# Designing a nanobody against ribosomal protein uS8

The target is small ribosomal subunit protein uS8 from Candidatus Liptonbacteria.

Target sequence: MYYDLLARIQNAERAGKESVIGRFSKLSFAVARILKDEGYVGEVHKKSVGKLDHIEIRLLKGAKARAITGFKIISKPSRRLYVTAQNLRSVRQGHGTAVISTSKGVMTGKEAKKNNIGGEYLFEVW

Starting nanobody, numbered sequentially along the chain: QVQLQESGGGLVQAGGSLRLSCAASGSTSSIKAMGWYRQAPGKEREQVAGIIPDSLLSYADSVKGRFTISRDNDTVYLQMNSLKPEDTAVYYCAAGNNRSVLDDPDMDYWGQGTQVTVSS

The two are predicted to dock like this:
């Protein structure tokens, strides 16, 4: 699940590592690509090693790096949580990102609101 | 102090629909979450649906797609469609002062309950 991936990215950034490897899933890959688009990580690649698929995420360095200072898992397998488009709000006064799973794919809260679409509220990152 | 009053329960045939209402009164500005719970004979009380106003919704897996929670001011509704005999229970409205109570069975305020009976 992408929860472990988020934690691995945060820890690797704090340790000064250049990349992170995680297990592939369609959801984890979609999450990683959003993190790239939002400036939290660099290039994201799917890698096959034998019979197993992995995600390789390059971490950003230097003054332009937007490190993950925190994240909060909202919807969990034990209790799934949903939001309507009308109730989508900015995260940390615009300094963070909400990630929503919708019928049109996984996207940021800003993009979900622009598309007037709600969905499962996955997590917030900042 | 918050008082909760349920209405809308009753007897319905399988496949039918009911709409439950819960009106909150008193110190309602302190309410951060509301929800519906149910208890069938011999079973533990379980959450059916919850709402944090202007934010998040939750549903039990057994009712997702059939039940819809909504809110209008201090009244919360539960639209129940495609009812099954397994939905037979006493339904309770509940409210909490803490947004996190959607995961927590310790809601601060409870209604008296309304019986829903689904016959085949």
């Amino acid at each position: 699940m992408y929860y472990d991936l988020l934690a691995r990215i945060q820890n690797a950034e704090r340790a000064g590592k250049e990349s992170v490897i995680g297990r592939f899933s369609k959801l984890s890959f979609a999450v990683a690509r959003i993190l790239k688009d939002e400036g939290y990580v660099g290039e994201v690649h799917k890698k096959s090693v034998g019979k197993l698929d992995h995600i390789e995420i390059r971490l950003l360095k230097g003054a332009k790096a937007r490190a993950i200072t925190g994240f909060k898992i909202i919807s969990k397998p034990s209790r799934r949580l949903y939001v309507t488009a009308q109730n989508l709000r900015s995260v940390r006064q615009g300094h963070g990102t909400a990630v929503i799973s919708t019928s049109k794919g996984v996207m940021t809260g800003k993009e979900a609101k622009k598309n007037n679409i709600g969905g499962e509220y996955l997590f917030e990152v900042w | 102090q918050v008082q909760l009053q349920e209405s809308g329960g009753g007897l319905v045939q399988a496949g039918g629909s009911l709409r439950l209402s819960c009106a909150a009164s008193g110190s309602t500005s302190s309410i951060k979450a509301m929800g519906w719970y149910r208890q069938a004979p011999g079973k533990e009380r379980e959450q059916v649906a919850g709402i944090i106003p202007d934010s998040l919704l939750s549903y039990a897996d057994s009712v997702k797609g059939r039940f819809t929670i909504s809110r209008d001011n201090d009244t919360v509704y539960l639209q129940m469609n495609s009812l099954k005999p397994e939905d037979t229970a006493v339904y309770y409205c509940a409210a909490g002062n803490n947004r996190s109570v959607l995961d927590d069975p310790d809601m601060d305020y409870w209604g008296q309950g309304t019986q829903v009976t689904v016959s085949s």

Nothing here is measured in an assay; all structures and effects on binding are a model's predictions.

## 1. L57Y

The first candidate makes the swap L57Y in the binder's CDR2, and the predicted effect is positive. The starting design has no reliable placement, whereas Y57 forms a backbone-to-backbone hydrogen bond with target Y82 and rests against Y82 and V83. The broader side chain may steady the loop along this target strand. This candidate becomes the current lead.

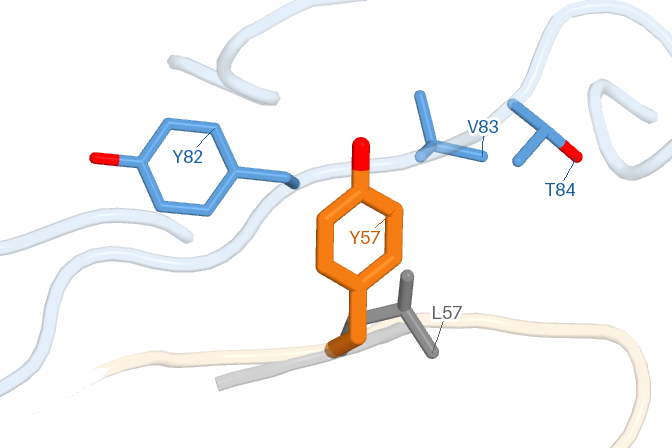
L57Y beside target Y82, V83 and T84, with the old side chain gray, the new one orange and target residues blue. In every panel, a dashed line is a polar contact in that particular model; the text follows the consensus of the predictions, so the two can differ.

## 2. S58G, L102G and D104E

Combining S58G in CDR2 with L102G and D104E in CDR3 gives a large predicted loss. In the current lead, S58 grazes target R80, L81 and Y82, L102 grazes target R79, and D104 makes no lasting contact. The candidate cannot be placed reliably, perhaps because two glycines loosen the loops.

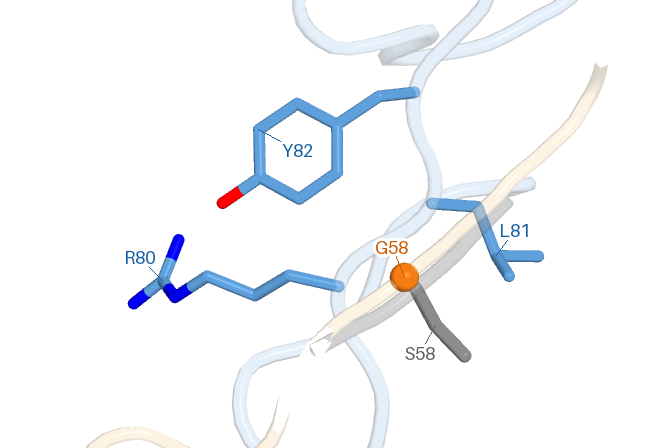
S58G laid onto the earlier pose, with target R80, L81 and Y82.

## 3. I52L

With I52L in CDR2, the nanobody is expected to be a weaker binder. I52 has no consistent target contact, so contacts do not explain why the pose becomes uncertain. The current lead stands.

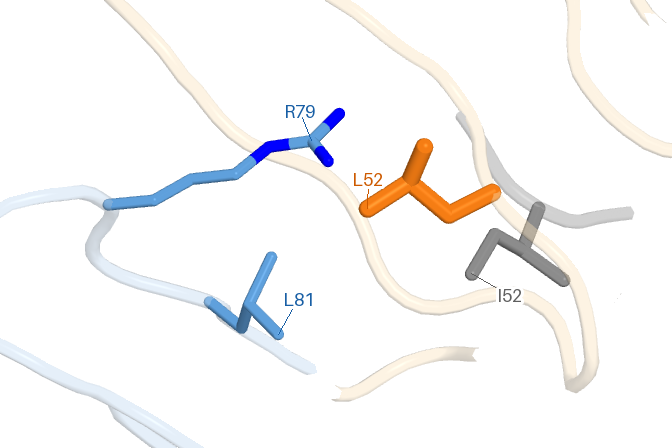
I52L with target R79 and L81.

## 4. M107F

The CDR3 swap M107F is expected to hurt. M107 does not steadily touch the target, yet phenylalanine leaves the placement in doubt. The effect may be indirect, and methionine stays.

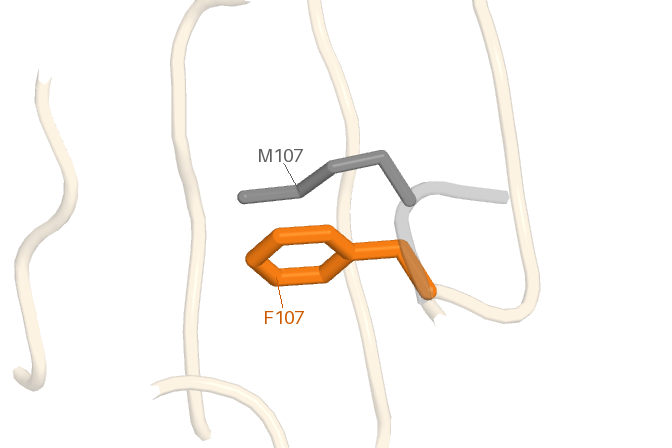
M107F, with no target residue near enough to draw.

## 5. Y57S and S58G

Together, Y57S and S58G are far inferior by the score. Y57's hydrogen bond and packing and S58's light contacts give way to an unresolved pose. Losing the ring is a plausible cause, but S58G also appears in candidate 2 and may contribute. Neither is kept.

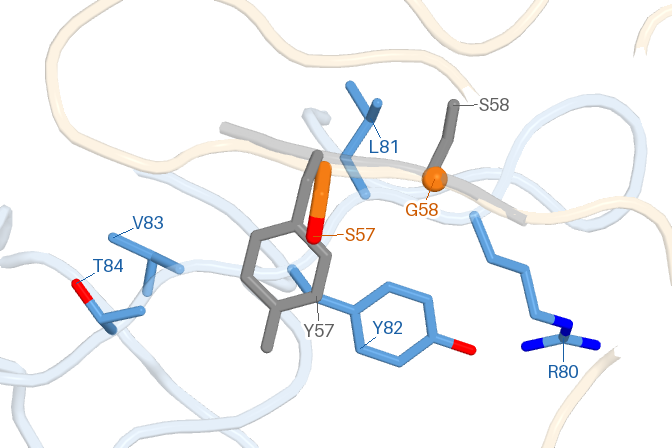
Y57S and S58G laid onto the earlier pose, with target R80 through T84.

## 6. S55G and Y59I

The CDR2 pair S55G and Y59I brings a predicted gain. Binder position 55 brushes target Y82, V83 and N87 both before and after. Y59 only skims target R80, whereas I59 packs against target Y82. A compact hydrophobic side chain may suit that ring, although the swaps are not tested separately. Both enter the current lead.

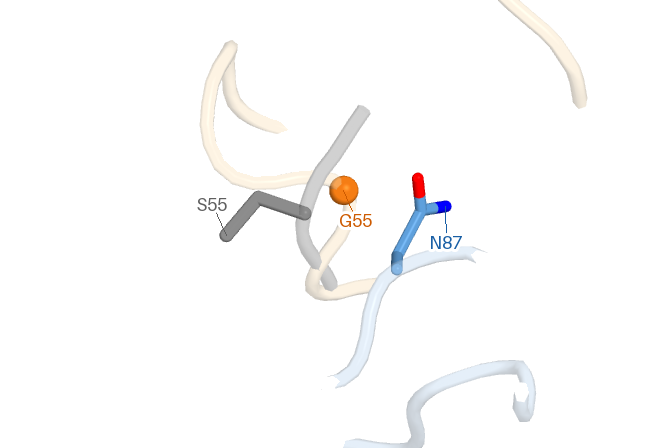
S55G with target N87.

## 7. I52L

I52L is now made alongside G55 and I59, and the predicted effect is positive. Neither residue at position 52 holds a target contact, but binder L56 shifts its packing from target V83 to I74. The contrast with candidate 3 suggests that this swap acts through loop shape and depends on its neighbours. L52 is carried forward.

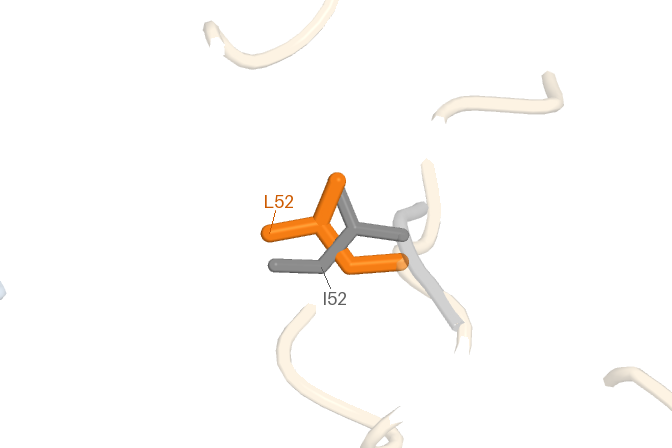
I52L, with no target residue within drawing range.

## 8. L102Y

L102Y in CDR3 leaves the prediction essentially unchanged. Where leucine grazes target R79, tyrosine makes a hydrogen bond to it involving the backbone and lies against target L81. Meanwhile, binder L56 moves from target I74 back to V83. Added contacts need not improve a design, and the swap is not adopted.

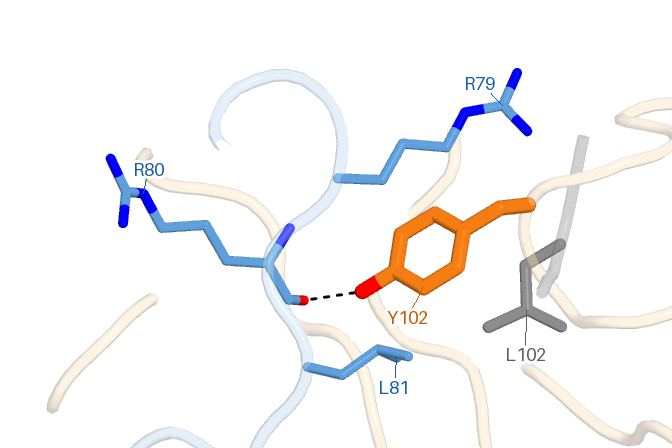
L102Y with target R79, R80 and L81.

## 9. D54P, Y57M and I59V

The CDR2 swaps D54P, Y57M and I59V produce a predicted loss. D54 lightly touches target N87, while P54 packs against target R89. M57 keeps the backbone bond to target Y82 and the contact with V83, but binder positions 57, 59 and 64 all stop packing against Y82. Uncovering that ring probably outweighs the new contact, and the set is dropped.

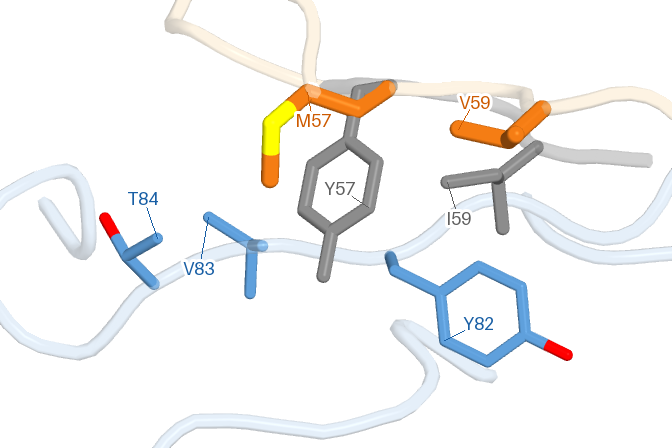
Y57M and I59V with target Y82, V83 and T84.

## 10. Y57N

On its own, Y57N is expected to hurt greatly. The pose that pairs Y57 with target Y82 and V83 is no longer dependable. Asparagine offers the same backbone groups, so the hydrogen bond seems to need support that this small polar side chain cannot give. Y57 stays.

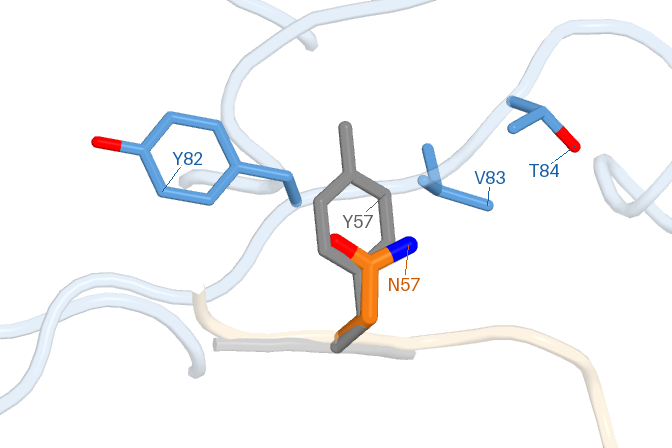
Y57N laid onto the earlier pose, with target Y82, V83 and T84.

## 11. L56F

The CDR2 swap L56F is inferior by the score. Leucine sits against target I74 and Y121, and phenylalanine keeps both while adding V83. The contacts do not account for the loss, though a rigid ring may fit less comfortably here. The current lead retains leucine.

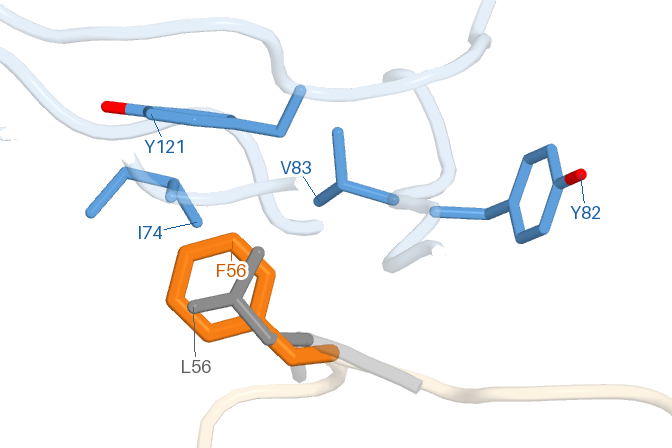
L56F with target I74, Y82, V83 and Y121.

## 12. Y57I

For Y57I, the predicted effect is strongly negative. Tyrosine's hold on target Y82 and V83 is replaced by no clear binding mode, so the swap is discarded. Hydrophobicity alone appears insufficient: isoleucine, like the original leucine, may lack the necessary reach or shape.

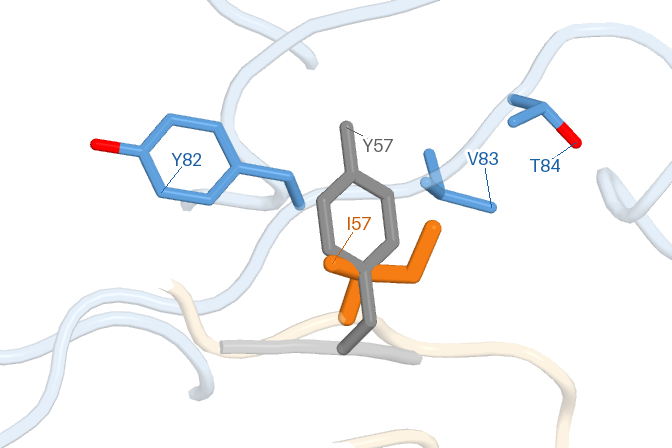
Y57I with target Y82, V83 and T84.

## 13. P53S, S100D and L102Y

With P53S in CDR2 and S100D and L102Y in CDR3, the candidate is expected to be a stronger binder. Position 53 has no lasting target contact either way. D100, unlike serine, just reaches target R79, whose positive charge may favor an acid. Y102 keeps leucine's light touch on R79 and also brushes target L81, while binder L56 trades target I74 for V83.

Since L102Y alone is neutral, the gain probably requires at least one of the other swaps. All three join the current lead.

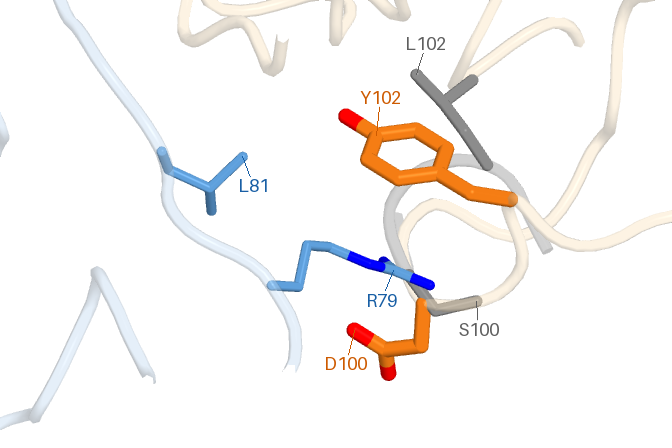
L102Y and S100D with target R79 and L81.

## 14. Y57F, I59Y and V101F

Making Y57F and I59Y in CDR2 with V101F in CDR3 yields a predicted loss. F57 preserves tyrosine's contacts and adds target T84, and position 101 still only skims target R79. However, Y59 loses isoleucine's now slight contact with target Y82, and binder K64 stops packing there. As in candidate 9, poorer coverage of Y82 may be responsible. None of the swaps is kept.

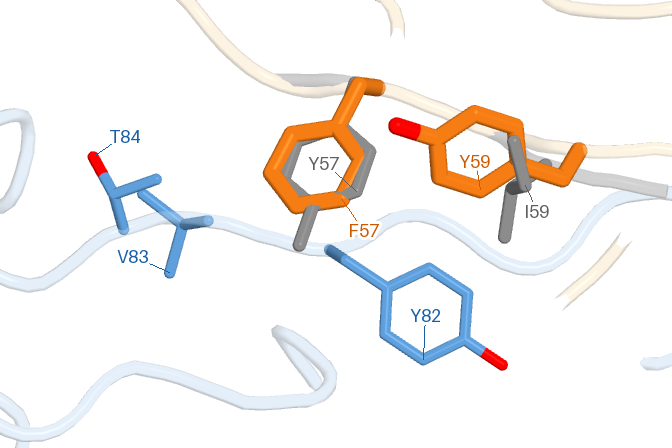
Y57F and I59Y with target Y82, V83 and T84.

## 15. G55Y, L56Y and D100Y

The candidate carrying G55Y, L56Y and D100Y is expected to be a much weaker binder. In the current lead, G55 brushes target Y82 and N87, L56 nestles against target V83 and Y121, and D100 grazes target R79. With three tyrosines no trustworthy pose emerges, possibly through crowding, and the set is rejected.

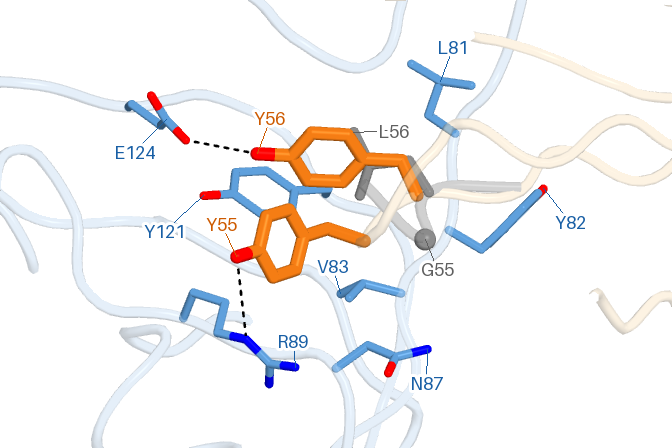
L56Y and G55Y with target residues including Y82, V83, N87 and Y121.

## 16. G55S, Y57N and S58L

G55S, Y57N and S58L together cause a large predicted loss. Y57's grip on target Y82 and V83 and the glancing contacts of G55 and S58 give way to an uncertain placement. Y57N does similar damage alone and may suffice to explain this. The current lead is unchanged.

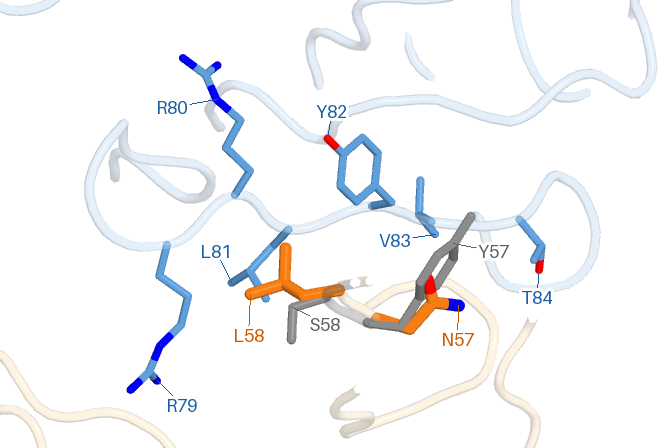
Y57N and S58L laid onto the earlier pose, with target R79 through T84.

## The final design

Candidate 13 is the best overall, carrying I52L, P53S, S55G, L57Y, Y59I, S100D and L102Y. It is far superior to the start by the score, although confidence in its modelled interface is only moderate.

Final sequence: QVQLQESGGGLVQAGGSLRLSCAASGSTSSIKAMGWYRQAPGKEREQVAGILSDGLYSIADSVKGRFTISRDNDTVYLQMNSLKPEDTAVYYCAAGNNRDVYDDPDMDYWGQGTQVTVSS

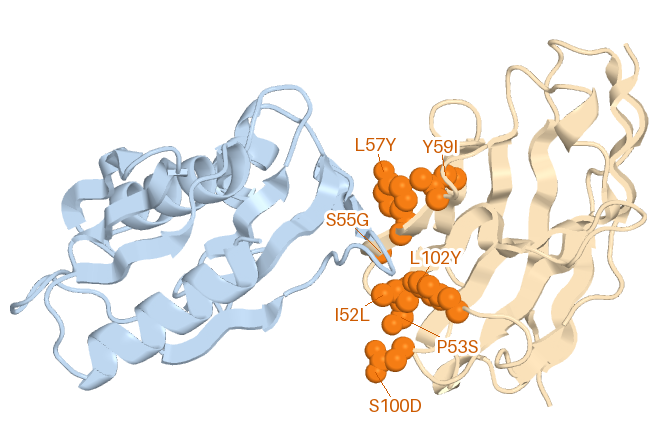
The final complex, with the target pale blue, the binder pale orange and side chains that differ from the start as orange spheres.

## What this target wants

The predictions favor a binder that pairs with the target strand at Y82 and V83 and covers the Y82 ring. Tyrosine at binder position 57 does both, and framework K64 adds packing and a hydrogen bond to Y82. Phenylalanine and methionine at 57 preserve the backbone pairing, but appear only in losing combinations. At position 56, leucine is preferred to phenylalanine and ends up against target V83 and Y121.

Binder G55, I59 and D100 are favored as parts of combinations, and L52 only in some surroundings. Binder R99 lies near target K72, a possible repulsion that remains untested.

The predictions argue against asparagine or branched aliphatic residues at 57, and against combinations that uncover target Y82, replace binder S58 or put bulky rings at positions 55 and 56.